Designing a minibinder against a Clostridiaceae Rho guanine nucleotide exchange factor

An arginine stands out among the largely hydrophobic strand residues at the centre of this binding site. It belongs to the target, a Rho guanine nucleotide exchange factor from Clostridiaceae, or possibly one domain of it.

Target sequence: MKKDVIISIRGKQELGDPEADVIELTTAGRFYRRGRAYYVSYEESEMTGLLGTRTTLKVQPDTVSVIRTGLSPSQLVFERGKRHVTLYHTEYGSMEVAVSTERIEHALTDEGGTIEVRYAIEIDHVHAGINELSVSVRDA

Starting binder, 89 residues: MSEEMIEKNTKILLMFLEEKIENYKRVAKKVEDEELRKLIIRNLKEVIEDKEEFKKIVKSGEGLEESVKELLPYFGYNKLLFGNAVVKR

This is the structural model for those sequences.
Amino acid sequence: MKKDVIISIRGKQELGDPEADVIELTTAGRFYRRGRAYYVSYEESEMTGLLGTRTTLKVQPDTVSVIRTGLSPSQLVFERGKRHVTLYHTEYGSMEVAVSTERIEHALTDEGGTIEVRYAIEIDHVHAGINELSVSVRDA
Amino acid sequence: MSEEMIEKNTKILLMFLEEKIENYKRVAKKVEDEELRKLIIRNLKEVIEDKEEFKKIVKSGEGLEESVKELLPYFGYNKLLFGNAVVKR
């Protein structure tokens, strides 16, 4: 199965801040299944400053991976109950990014559905609060 | 946080602020939706103010580590998953 879809993405950084930051994006993309994994894939745009980059969410039972290819390559892994550390490289050096995933819930079928991830982020050992990522996938 | 790490993160944060400003300017010129354009311009004004305040702290050096620690979470959050996407507050 592989089809055209509409992808709605919502990011929320809250907890302890009454003026929580929210990011909302809606875009066209592709949705497909390979083995026991679902893939949600879309092209980034000038709206995010990532033109020339394709973002793919790989959804496995206990893991959601955010994979970027093209002009701004990167990878971020959410694994239920685990802490993952990666480096974010710049011309001025690198930042250590640690992601601790508190909860992953997803309800995907070949018809689409939802992905919900709750996680904590640290940058160079500075706590960045609790964050929520919500993704919905529906037929185009 | 070591002096070397503070200096590195200061440069990275200034770069992120400049990138976000330039992206918001570019997108504001192209967006047809009036309400979205207003939101982008509001975000742009806020980021310019944040950059100017941070530059003053960098120049004086007073409270720099605290300011770096305060800014890292917000820019890390936005850039890592969403690039320079517009934030709704």

All structures and binding effects described here are computed predictions rather than measurements.

That arginine, target R68, hydrogen-bonds to the backbone of binder L80 and L81 in helix 3. The binder's helix 1 lies against target T90, Y92 and M95, and its tail runs beside target V22. Each trial mutates the parent sequence, meaning the best binder so far.

Trial 1. Is N9->L + P73->V + N84->D an upgrade?

Prediction: Yes, an upgrade. In helix 1, binder L9 trades a hydrogen bond with target D124 for packing on target M95, a natural partner for leucine. Binder V73 still packs on target A128 and adds a backbone hydrogen bond to target Q13; removing proline may also steady helix 3. Binder D84 keeps the backbone bond to target T48. No mutation can be credited alone, and all three enter the parent sequence.

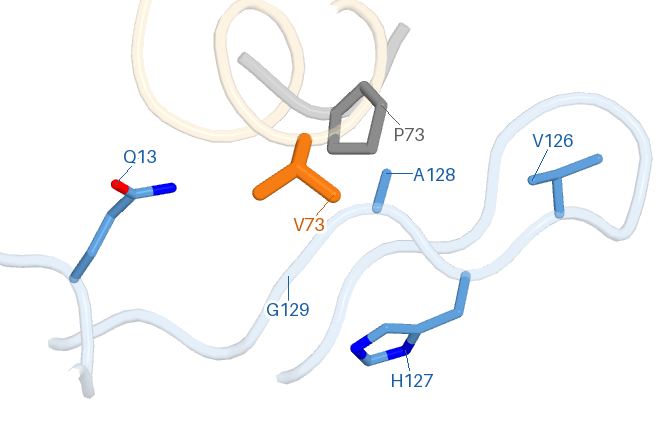
Binder P73->V, old side chain gray and new orange, with target Q13, V126 and A128 in blue. Throughout, dashed lines are the polar contacts of just the one model drawn; some don't hold up in repeat predictions, and the text doesn't count them.

Trial 2. Does the L72->M + Y74->K + F82->N variant gain or lose affinity compared with the parent sequence?

Prediction: It loses a great deal. Binder F82 packs against target G11, I23 and L133, whereas the small, polar N82 only grazes its neighbours, probably leaving a hydrophobic patch unfilled. Binder M72 adds contact with target A128, and binder K74 brushes target Q13. The parent sequence stays.

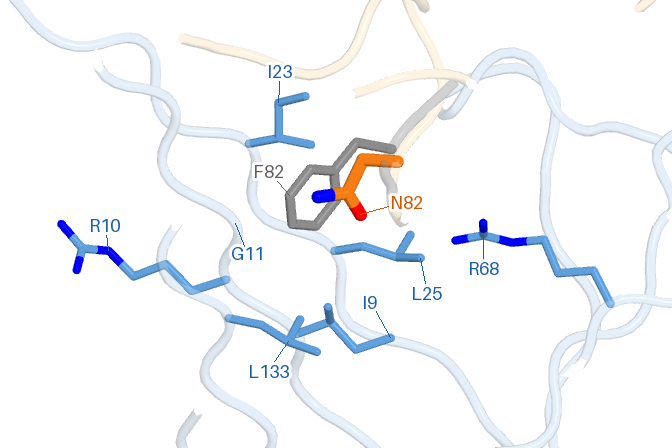
Binder F82->N with target I9, G11, I23 and L133.

Trial 3. Is the effect of N23->K + V73->I + L80->V on affinity positive, negative, or null?

Prediction: Null. Binder V80 loses target Y88 and the bond to target R68 but still meets target V97 and I121, so a smaller aliphatic group may suffice. Binder K23 shifts a hydrogen bond from the backbone of target E46 to that of G49, and binder I73 adds target G129. Nothing is carried forward.

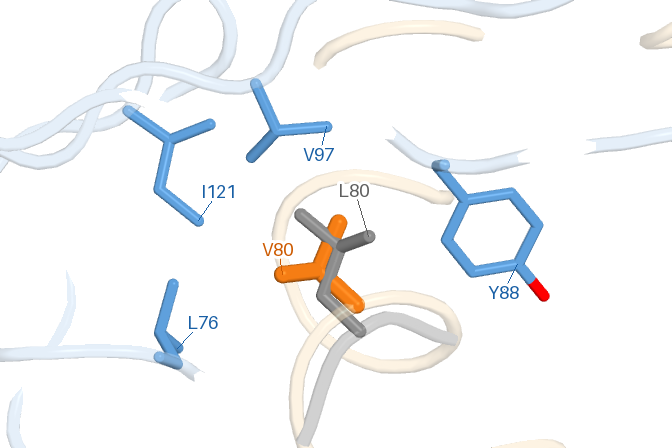
Binder L80->V with target L76, Y88, V97 and I121.

Trial 4. Weaker or stronger: the binder with I12->V + V73->F + N78->L?

Prediction: Neither. Binder V12 retains target T90 and M95. Binder F73 gives up the bond to target Q13 while spreading onto target L15, H127 and G129. Binder L78 settles against target I23 as binder Y77 leaves it. Gains and losses may cancel, and the parent sequence stands.

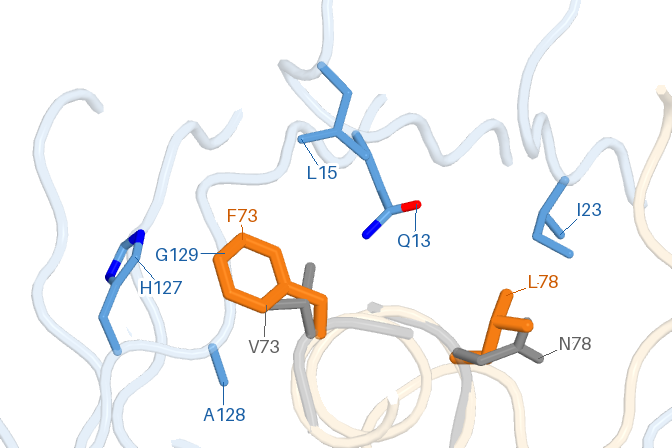
Binder V73->F + N78->L with target L15, I23, H127 and A128.

Trial 5. Does K11->V + L72->F + V87->I reduce the binder's affinity for the target?

Prediction: Yes, affinity seems to decrease. Binder F72 keeps target I123 but exchanges V126 for M95, suggesting that a ring sits less comfortably here than leucine. Binder V11 and I87 keep the old partners, while binder I12 loses target T90. The mutations are dropped.

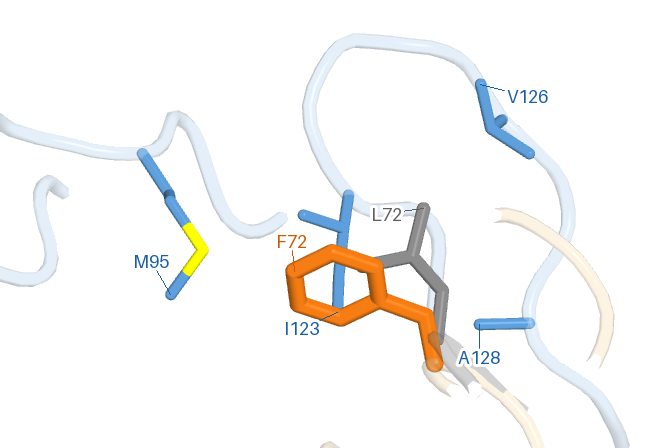
Binder L72->F with target M95, I123 and V126.

Trial 6. Is F16->V + L72->Y + K88->P an upgrade?

Prediction: No, a large downgrade. The variant cannot be placed reliably on the target, so only the old contacts offer clues. Binder F16 rests on target Y88 and M95, and binder L72 on target I123 and V126. Binder K88 pairs with the backbone of target V22 and forms a salt bridge with target E24; proline has neither an amide hydrogen nor a charge. Any of the three could be responsible, and none is kept.

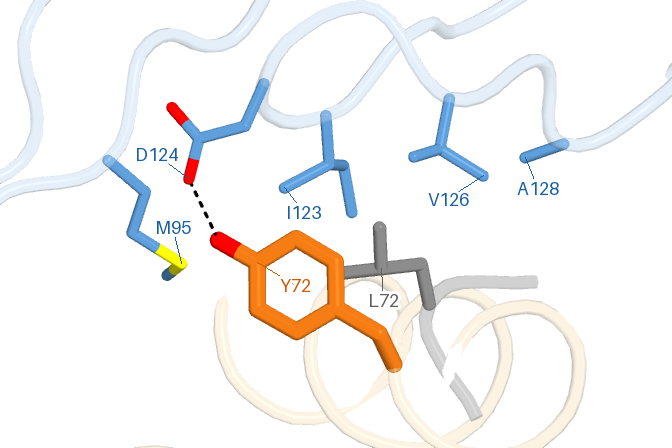
Binder L72->Y with target M95, I123, D124 and V126.

Trial 7. Does the R26->G + K30->Y + Y77->H variant gain or lose affinity?

Prediction: Neither; affinity is conserved. Binder H77 loses tyrosine's hydrogen bonds to the target backbone, but still lies on target G11, K12 and Q13 and bonds to target N131, which may compensate. Binder positions 26 and 30 both release target E46, suggesting that those contacts are dispensable. The parent sequence stays.

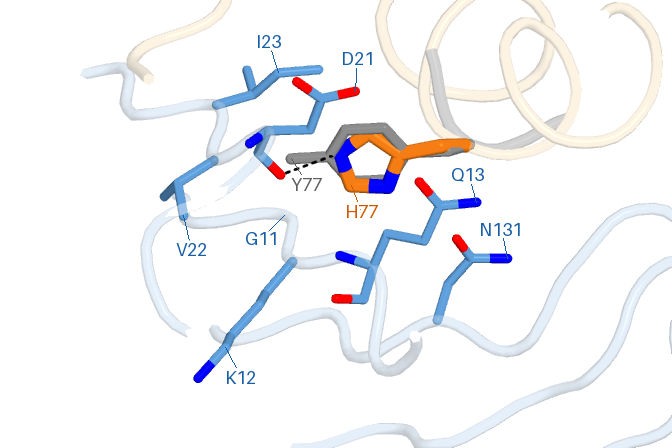
Binder Y77->H with target G11, K12, Q13 and N131.

Trial 8. Is the effect of K8->Q + G76->K + L80->F on affinity positive, negative, or null?

Prediction: Strongly negative. Binder G76 lies just against target I121, I123, A128 and N131, perhaps leaving no room for lysine. Binder K76 finds no lasting partner, and its neighbour Y77 loses target G11. Binder F80 also trades target I121 for L76, and binder Q8 forfeits the salt bridge to target D124, so the blame may be shared. All three are discarded.

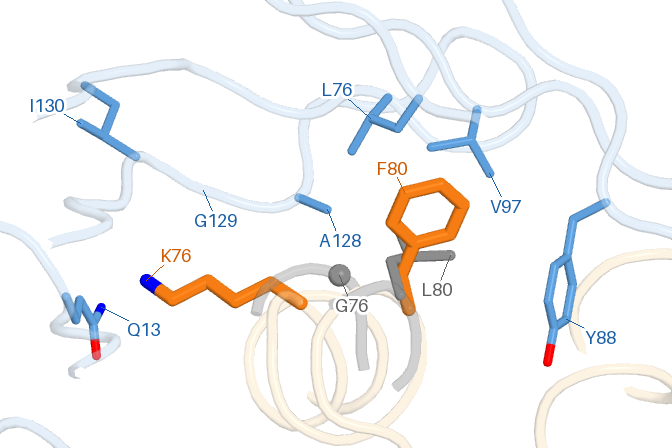
Binder G76->K + L80->F with target Q13, L76, Y88, V97 and A128.

Trial 9. Weaker or stronger: the binder with M15->G + V73->M + L81->M?

Prediction: Neither. Binder M81 keeps target V66, L133 and the R68 bond, exchanging target L76 and Y119 for F78. A flexible hydrophobic chain plausibly fills this pocket about as well as leucine. Binder G15 gives up most packing on target T90 and Y92, and binder M73 loses the bond to target Q13. The parent sequence is unchanged.

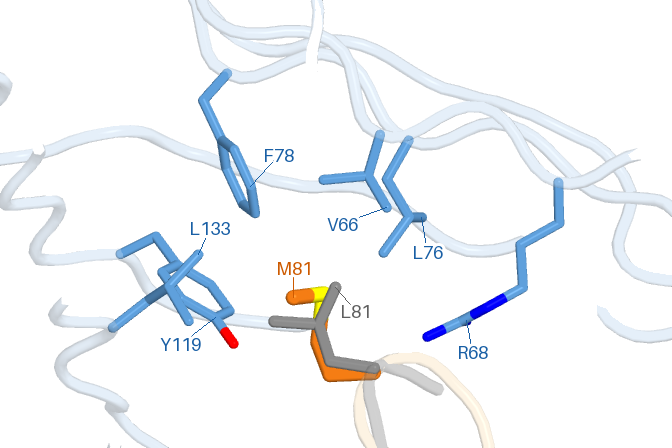
Binder L81->M with target V66, R68, F78 and L133.

Trial 10. Does I12->A + L81->Q + D84->N reduce affinity?

Prediction: Yes, affinity seems to fall sharply. Binder Q81 hydrogen-bonds to target Y119 but loses target V66, L76 and L133; one polar bond probably cannot repay that hydrophobic packing. Binder A12 also withdraws from target M95, while binder N84 keeps the backbone bond to target T48. None is retained.

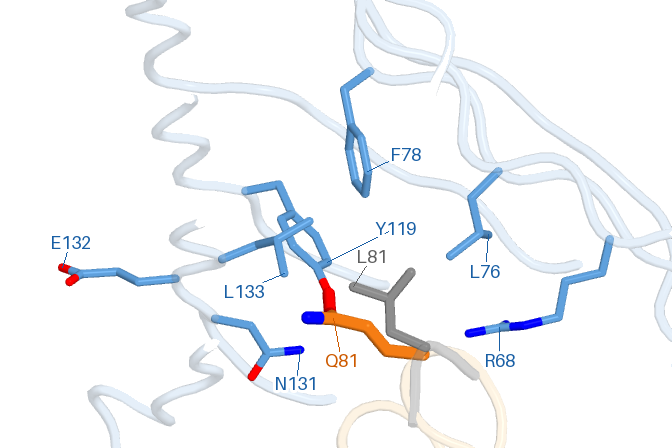
Binder L81->Q with target R68, L76, Y119 and L133.

Trial 11. Is M5->R + Y77->Q + F82->Y an upgrade?

Prediction: No, more of a sidegrade. Binder Y82 preserves the ring's packing on target G11, I23 and L133. Binder Q77 loses the bonds to the target backbone but stays against target Q13 and N131. Binder R5 adds a salt bridge to target D124, possibly offsetting that loss. The parent sequence stands.

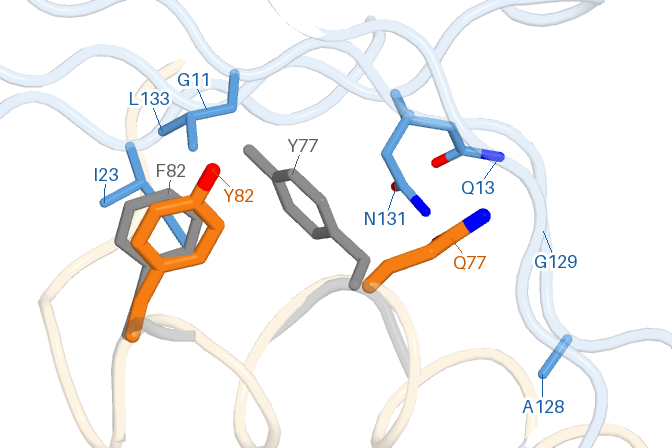
Binder Y77->Q + F82->Y with target G11, Q13, I23, N131 and L133.

Trial 12. Does the K69->Y + Y77->D + R89->F variant gain or lose affinity?

Prediction: It loses heavily. Binder D77 bonds to target Y119 and touches target N131, but abandons the rest of tyrosine's broad footprint. A short, charged group may be costly to bury here. Binder Y69 still meets target V126, and binder F89 gains target V22 and E24, without rescuing the variant. It is set aside.

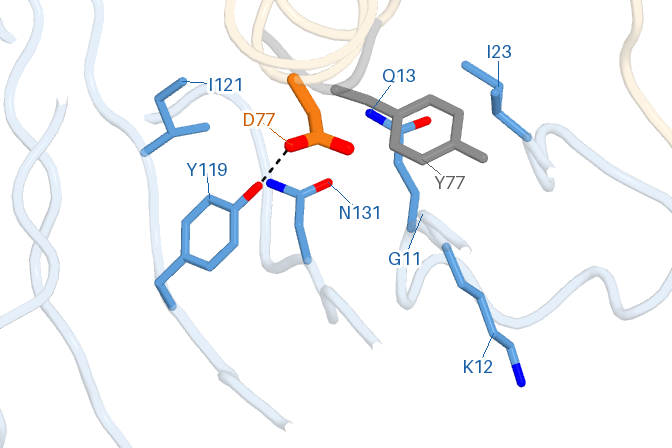
Binder Y77->D with target G11, Q13, Y119 and N131.

Trial 13. Is the effect of M5->S + L72->E + L81->V on affinity positive, negative, or null?

Prediction: Negative, by a wide margin. Binder E72 loses target V126 and brings a negative charge close to target D124. Binder V81 seems too short to reach target V66, L76 and L133, and binder S5 leaves target D124. Repulsion and an underfilled pocket are both plausible causes. The parent sequence stays.

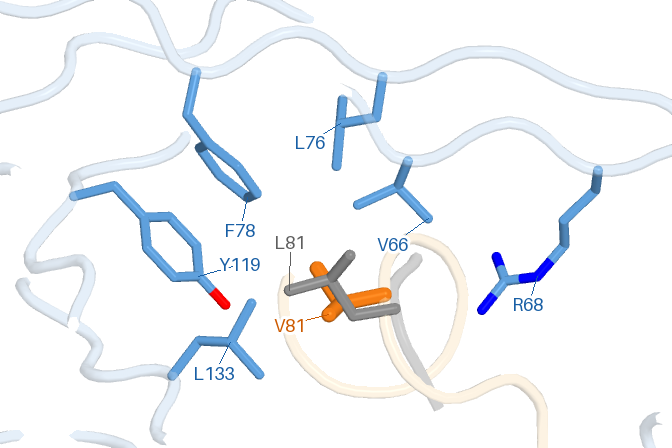
Binder L81->V with target V66, L76, Y119 and L133.

Trial 14. Weaker or stronger: the binder with L9->M + K30->I + Y77->I?

Prediction: Weaker. Binder I77 touches target Q13, G129 and N131, but has no polar group to replace tyrosine's hydrogen bonds. Binder I30 loses the salt bridge to target E46, although trial 7 tolerates that loss. Binder M9 adds target I123 and D124, apparently too little to compensate. Nothing is kept.

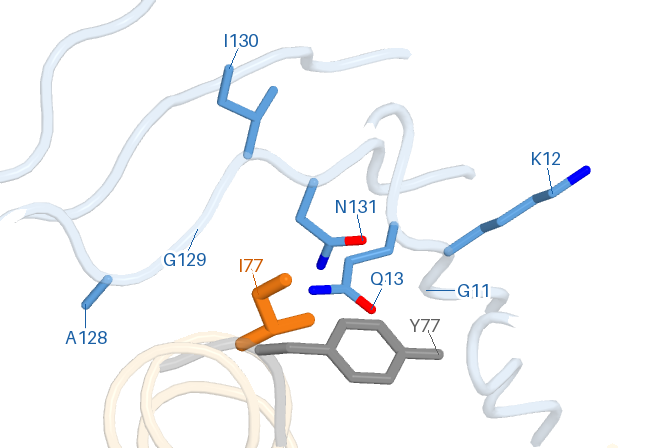
Binder Y77->I with target G11, Q13, G129 and N131.

Trial 15. Does M15->Q + D84->L + V86->P reduce affinity?

Prediction: No, affinity seems to increase. Binder Q15 leaves target T90, keeps target Y92 and hydrogen-bonds to target E91. In the tail, binder L84 retains its backbone bond and adds packing on target T48 and G49. Binder P86 rests on target M47, which valine only grazes, and may stiffen the loop. Their contributions cannot be separated, and all three join the parent sequence.

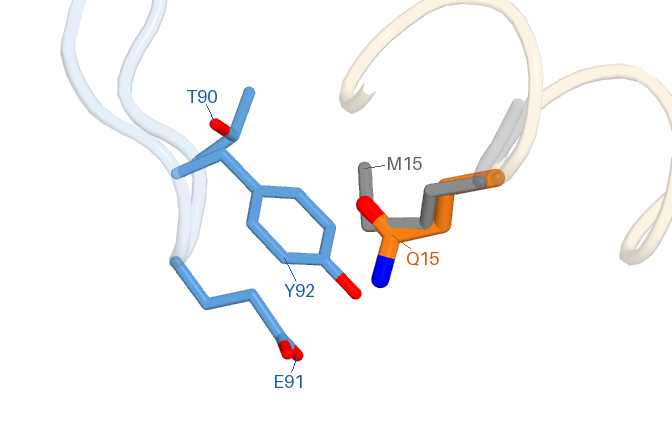
Binder M15->Q with target T90, E91 and Y92.

Trial 16. Is L9->F + Q15->E + R26->A an upgrade?

Prediction: No, a sidegrade. Binder F9 extends from target M95 onto I123 and D124. That may balance binder E15, which replaces a hydrogen bond with like-charge proximity to target E91, and binder A26, which loses a salt bridge to target E46. The parent sequence is unchanged.

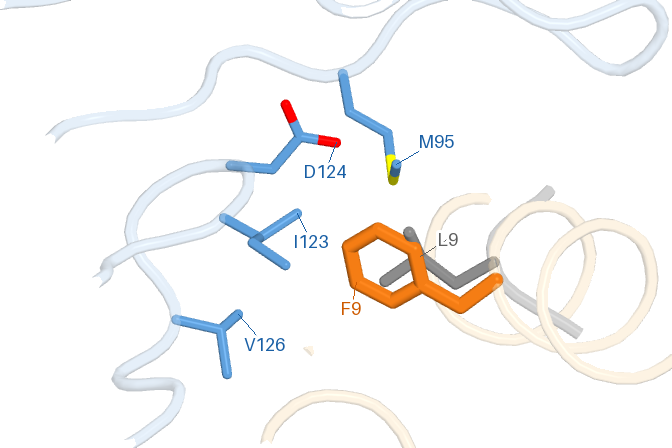
Binder L9->F with target M95, I123 and D124.

Trial 17. Does the N78->R + L84->Y + K88->R variant gain or lose affinity?

Prediction: It loses affinity. Binder R78 gains a salt bridge to target D21, and binder R88 preserves lysine's contacts. However, binder Y84 loses target G49, and binder L80 and L81 lose target V97 and L133, respectively. Looser central packing may matter, though the contacts do not settle the cause. The mutations are dropped.

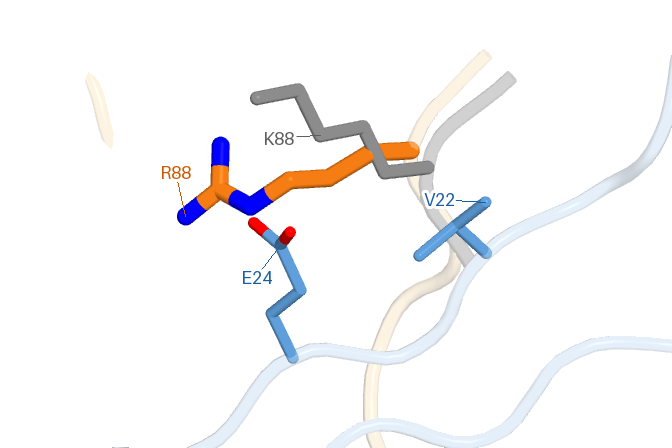
Binder K88->R with target V22 and E24.

The best design overall comes from trial 15 and differs from the start by N9->L + M15->Q + P73->V + N84->L + V86->P. It is predicted to bind better than the starting design, with a confidently modelled interface.

Final sequence: MSEEMIEKLTKILLQFLEEKIENYKRVAKKVEDEELRKLIIRNLKEVIEDKEEFKKIVKSGEGLEESVKELLVYFGYNKLLFGLAPVKR

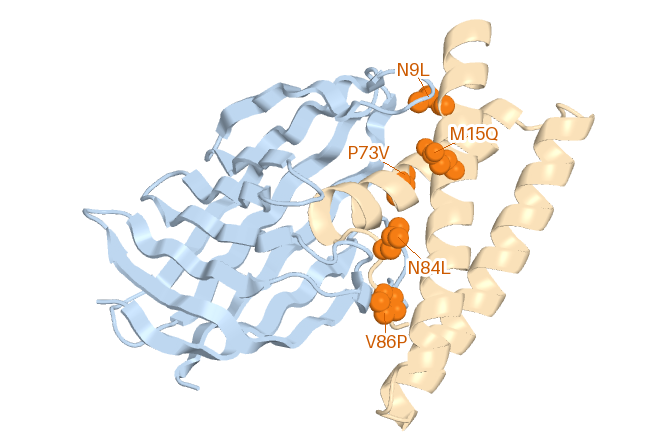
The final complex, target pale blue and binder pale orange, with side chains that differ from the start as orange spheres.

The predictions favor an interface carried by binder helix 3, although every trial changes several positions together. Binder position 81 suits leucine or methionine, reaching target V66 and L133 while its backbone bonds to target R68. Binder position 82 suits an aromatic ring, 80 leucine or valine, 72 leucine and 76 glycine. Position 77 suits tyrosine, with the neutral, polar histidine and glutamine also tolerated. Around this core, the favored binder has hydrophobic residues at 9, 73 and 84, glutamine at 15 and proline at 86, and keeps its tail's backbone bonds to target T48 and V22.

The predictions argue against short or polar side chains at binder 81, asparagine at 82, aspartate or isoleucine at 77, and rings or negative charge at 72. Added bulk at 76 and 80 and proline at 88 are also best avoided.